Engineer: The target is a WhiB family transcriptional regulator from Scardovia wiggsiae.

Target sequence: MTSFRKTSAVRGKGSSVMAWQEAARCRGLSARRADELFFAERPTRSGTAQAVLFCHQCPVRCECAALGLAYSFEQGIFGGLPFYARKALRVLFYERVEVDHRAFERAAVRDRFVAFRDFIDKDPEVLVEAVVKGREDAHAAQRRRQATQPVQRVSRVPVGESVPMGAQGILF

Starting minibinder: MSGIYKRFVKEYLKTKIFRELPPDNQIELEYLLKKYAEKGGFLSREQLEAIVRELQSRGKYDLAKIFKRNFGLDDFP

Analyst: Every structure and effect on binding here is a model's prediction, plausible but unmeasured.

Engineer: What does E11->Y do? The binder's E11, in the first helix, rests against the target's F39 and F73.

Analyst: It underperforms in silico. Tyrosine keeps both contacts and adds the target's Q75, but the binder shifts and its L43 backbone loses a hydrogen bond to the target's Q21. The ring may be too bulky here.

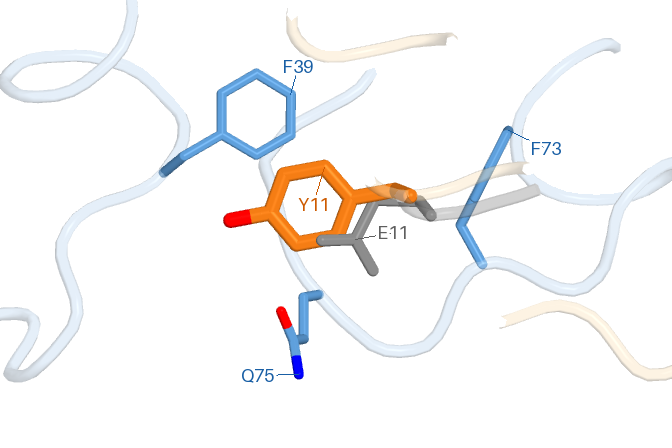
E11->Y beside the target's F39, F73 and Q75, with the old side chain gray, the new one orange and target residues blue. Throughout, dashed lines are the polar contacts of just the one model drawn; the discussion ignores those that don't recur across predictions.

Engineer: In the same helix, R7 lies against the target's D35 and F39. What about R7->K?

Analyst: The modelled interaction gets much weaker, with no reliable placement of the binder. Positive charge alone seems insufficient; arginine's reach and flat tip may matter.

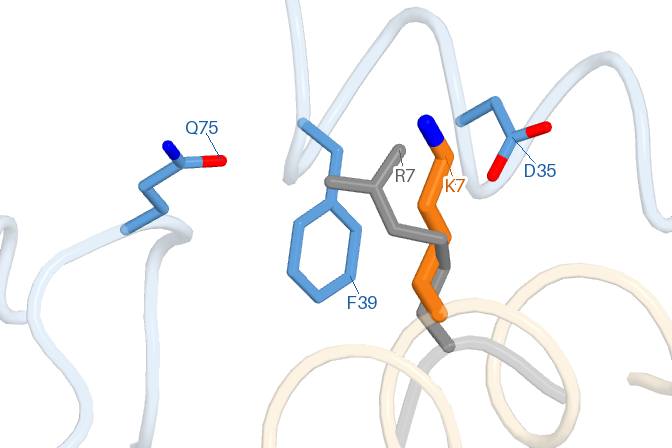
R7->K with the target's D35, F39 and Q75.

Engineer: And Y5->E, replacing a loop tyrosine that leans on the target's R27?

Analyst: That variant is inferior by the score. Glutamate forms a salt bridge with R27, but the binder's F8 and R69 lose the target's M18 and A108, respectively. The lost packing probably outweighs the charge pair.

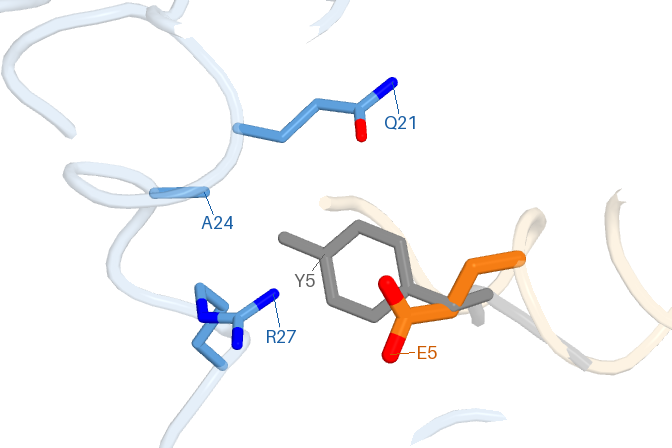
Y5->E near the target's Q21, A24 and R27.

Engineer: Back at the arginine touching the target's D35 and F39, how does R7->N fare?

Analyst: It underperforms the parent in silico. Asparagine hydrogen-bonds to D35 and still meets F39, but the binder moves and its Y5 leaves the target's R27. A short amide seems only a partial substitute for arginine.

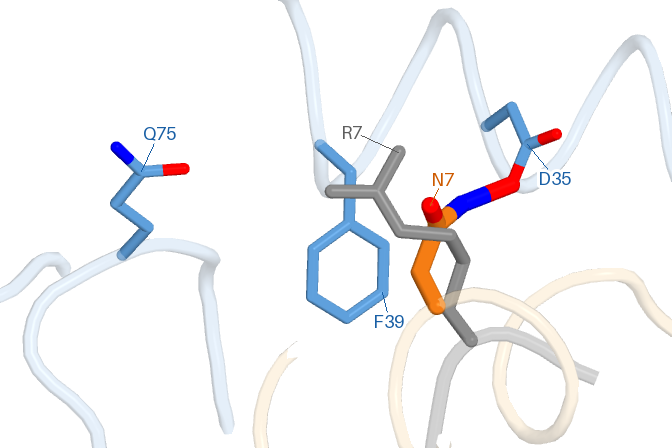
R7->N alongside the target's D35, F39 and Q75.

Engineer: D74, in the binder's tail, forms a salt bridge with the target's R110. What happens with D74->N?

Analyst: The variant is far inferior by the score, and its docking is uncertain. Asparagine is about the same size but neutral, which points to the charge as the important feature.

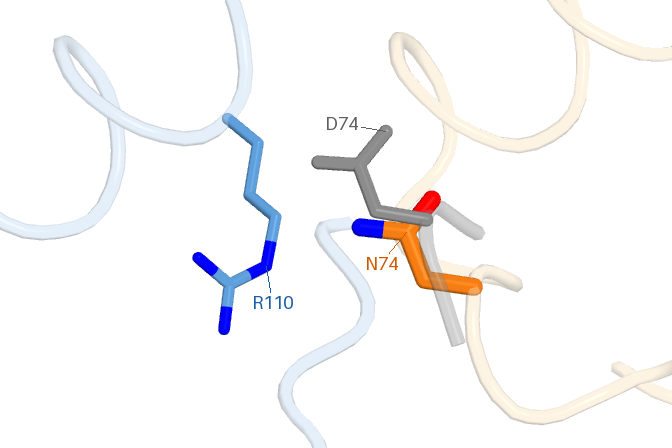
D74->N and the target's R110.

Engineer: What about L43->Y, at the loop residue whose backbone hydrogen-bonds to the target's Q21?

Analyst: The modelled interaction weakens, and no dependable pose emerges. Tyrosine has the same backbone, so its larger side chain may be what disturbs the loop.

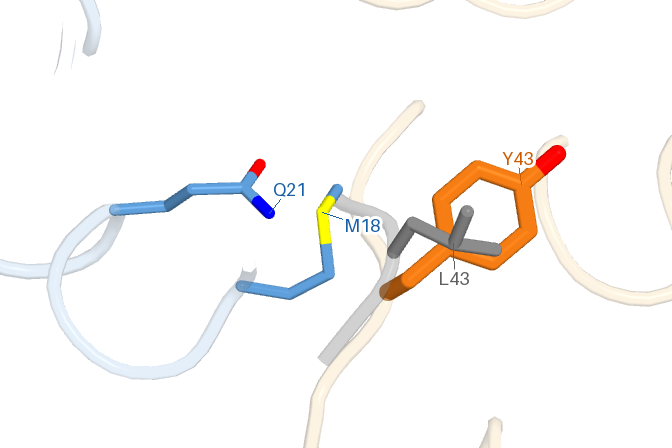
L43->Y laid onto the parent's pose, by the target's M18 and Q21.

Engineer: F8, in the first helix, nestles against the target's M18, Y71 and F73. Suppose we take F8->W?

Analyst: In silico, it underperforms. Tryptophan keeps Y71 and F73 but trades M18 for the target's L67. The binder repositions and its Y5 loses the target's R27, suggesting that the bigger ring fits less comfortably.

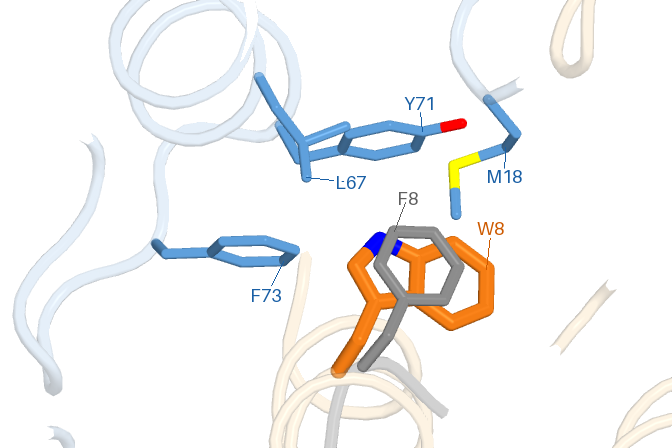
F8->W among the target's M18, L67, Y71 and F73.

Engineer: How about S2->N? That loop serine only grazes the target's C26.

Analyst: It is level with the parent by the score, so the parent stays. Asparagine hydrogen-bonds to the backbone of the target's L29 and touches S30. The binder shifts, gaining target contacts at W20, A24 and C26 while losing those of its Y5 with R27 and its L43 backbone with Q21. These changes apparently cancel.

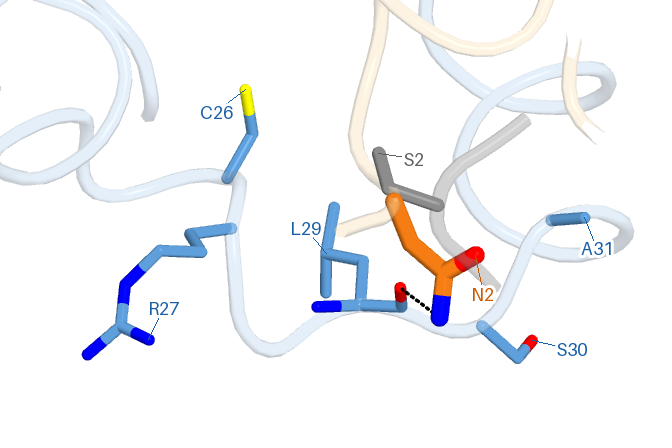
S2->N near the target's C26, R27, L29, S30 and A31.

Engineer: The binder's F71, in the fifth helix, just brushes the target's S16, V17, M18 and Y71. What does F71->I give?

Analyst: A much weaker modelled interaction, without a trustworthy pose. Such light contacts don't explain that; the ring may support the binder's own fold.

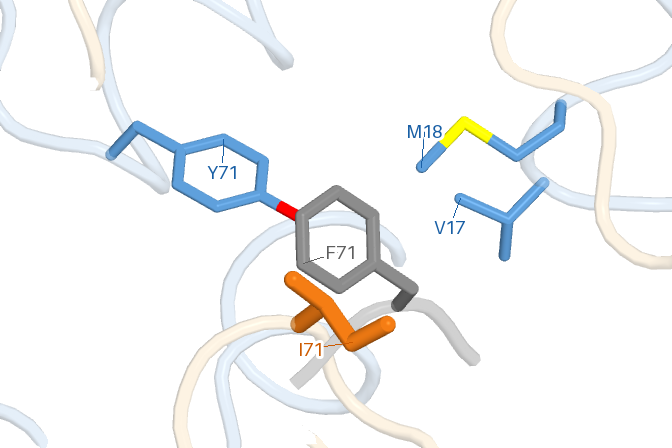
F71->I with the target's V17, M18 and Y71.

Engineer: Its neighbour N70 makes a backbone hydrogen bond with the target's Y71. And N70->F?

Analyst: It underperforms badly in silico, leaving the binder's position unresolved. A large nonpolar ring may crowd a spot that asparagine fits.

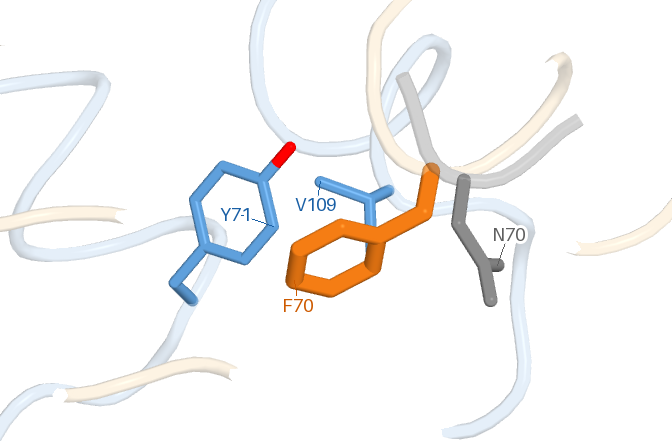
N70->F laid onto the parent's pose, beside the target's Y71 and V109.

Engineer: What about F71->T, at the phenylalanine skimming the target's S16, V17, M18 and Y71?

Analyst: By the score, it is inferior. Threonine skims the same residues, but the pose changes. The binder's D75 gains the target's S15 and a salt bridge to R110, while the binder's L43 and R69 lose Q21 and A108. Like isoleucine, threonine branches next to the backbone and may replace the ring poorly.

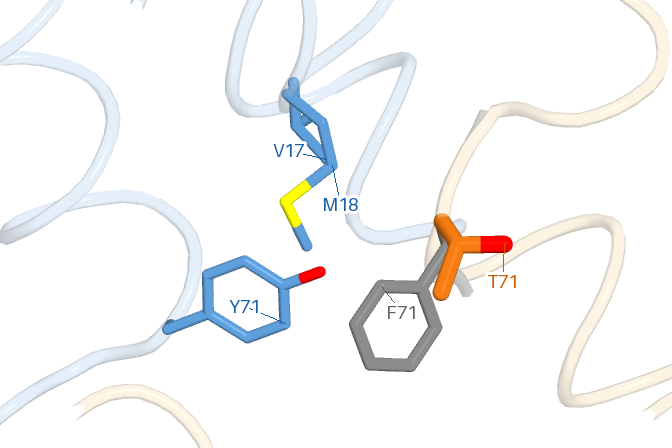
F71->T by the target's V17, M18 and Y71.

Engineer: And D74->E, at the aspartate paired with the target's R110?

Analyst: The modelled interaction is essentially unchanged, and the parent stays. Glutamate keeps the salt bridge and also lies against R110, though the binder's Y5 loses the target's R27. Charge seems to matter more than length.

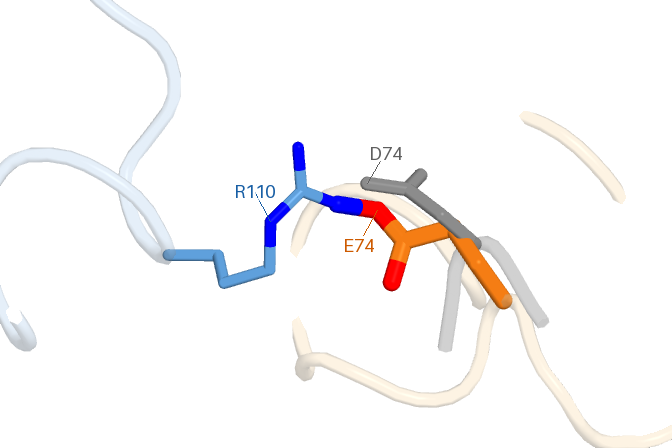
D74->E next to the target's R110.

Engineer: R45, in the fourth helix, has only a glancing contact with the target's S16. How does R45->E do?

Analyst: It outperforms the parent in silico and takes its place. Glutamate only grazes the target's S16 and A19, but the binder resettles. Its M1 meets the target's R27, and its S2 hydrogen-bonds to the backbones of R27 and L29, although its Y5 leaves R27 and its L43 loses the Q21 bond. An acid may suit this arginine-rich target, but the local contacts don't explain the gain.

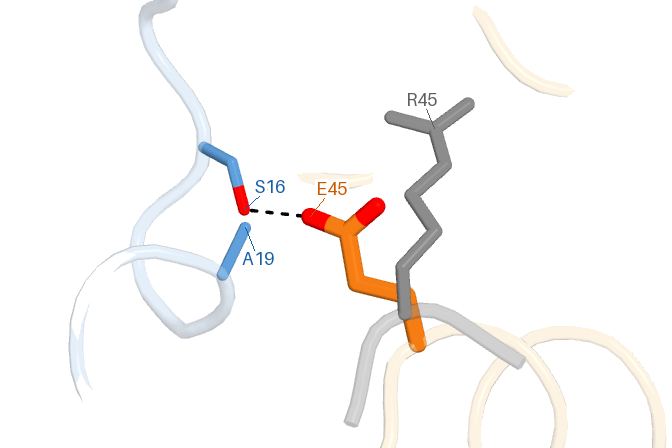
R45->E near the target's S16 and A19.

Engineer: On that parent, what about Y12->F? This first-helix tyrosine sits against the target's Y71.

Analyst: The modelled interaction becomes far weaker. Phenylalanine still meets Y71, and the binder's L43 regains Q21 while its N70 reaches V109. However, the binder's S2 loses its bond to R27, and its Y5 loses the target's C64 and L67. The hydroxyl appears important, for reasons the contacts leave unclear.

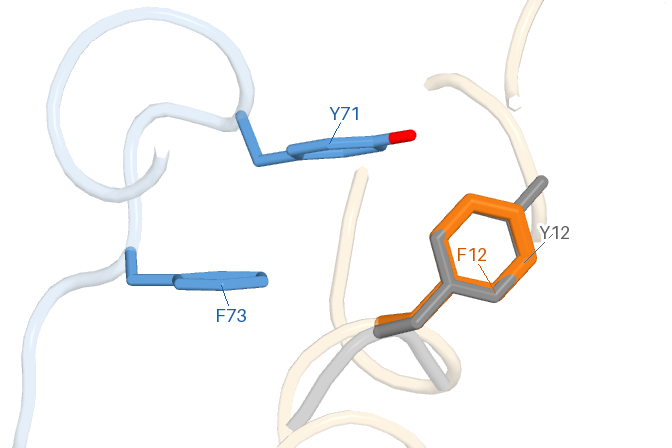
Y12->F with the target's Y71 and F73.

Engineer: And G3->S, where the loop glycine lightly touches the target's C26, R27, L29 and A34?

Analyst: That is inferior by the score. Serine's contacts are also faint. The binder's L43 recovers its Q21 bond, but its M1 leaves the target's R27 and its R69 loses a hydrogen bond to the R106 backbone. Glycine's flexibility may help here.

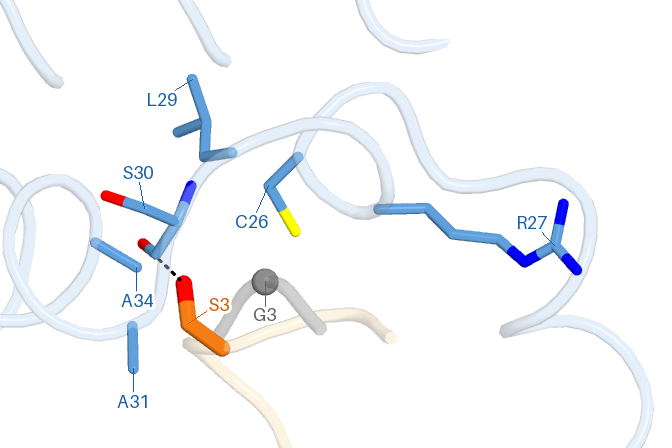
G3->S near the target's C26, L29, S30, A31 and A34.

Engineer: In this parent, the binder's Y5 contacts the target's W20, Q21, A24, C26, C64 and L67. What does Y5->S do?

Analyst: The modelled interaction gets stronger, and this variant becomes the parent. Serine makes no lasting target contact, and the binder's S2 and I4 lose contacts as the pose adjusts. In exchange, the binder's F42 meets the target's R27, its E45 meets M18, and its R69 forms a backbone-to-backbone hydrogen bond with V109. Removing the ring may let the rest seat better.

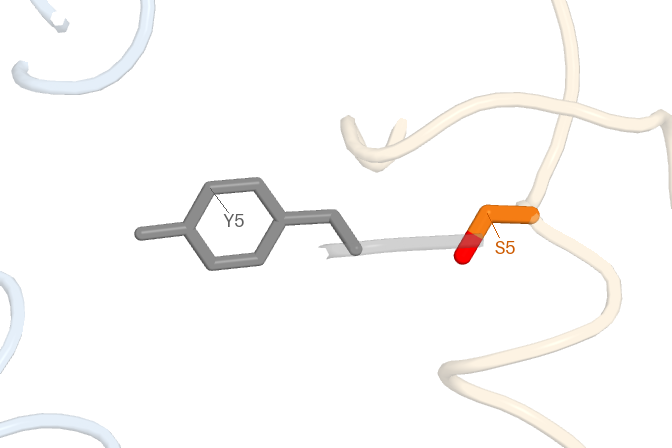
Y5->S with the old binder laid onto the new pose, and no target residue close enough to draw.

Engineer: With both swaps in place, how does E11->Q fare, at the glutamate against the target's F39 and F73?

Analyst: It underperforms by a wide margin in silico. Glutamine keeps both and adds the target's Q75 and F78, while the binder's F8 gains M18 and L67. But the binder moves, breaking its R7 salt bridge to D35, its E45 contact with M18 and its R69 bond to V109. Since tyrosine also fell short, the negative charge may matter, perhaps by positioning R7 one helical turn away.

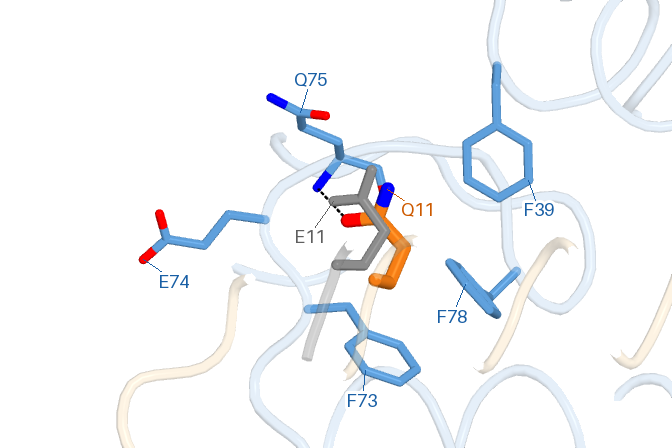
E11->Q among the target's F39, F73, E74, Q75 and F78.

Engineer: Which design comes out best overall?

Analyst: The one with Y5->S + R45->E. It is far superior to the start by the score, and its interface is predicted with confidence.

Its sequence: MSGISKRFVKEYLKTKIFRELPPDNQIELEYLLKKYAEKGGFLSEEQLEAIVRELQSRGKYDLAKIFKRNFGLDDFP

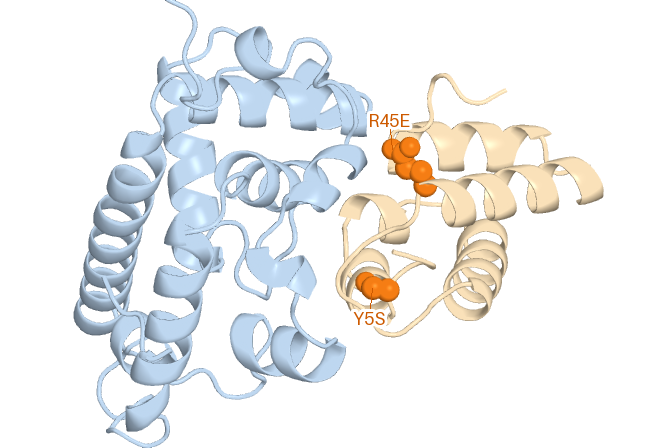
The final complex, with the target pale blue, the binder pale orange and the changed side chains as orange spheres.

Engineer: So what does this target want from a binder?

Analyst: The predictions favor a first helix that covers the target's aromatic residues: the binder's F8 and Y12 on Y71, its F8 and E11 on F73, and its R7 and E11 on F39, with R7 also paired to D35. They favor an acid at binder position 74 for the target's R110, with N70 and F71 kept nearby. The binder's F42 lies across the target's Q21, A24, C26 and R27, while its L43, E45 and L48 gather around M18. Glutamate is preferred over arginine at binder position 45 and, with that in place, glycine at 3 and a small serine at 5.

In the binder, the predictions argue against neutralizing E11 or D74, replacing R7 even with lysine, removing Y12's hydroxyl or F71's ring, and adding bulk at 8, 43 or 70. Extra contacts at one position often come with losses elsewhere, so each swap is best judged across the whole interface.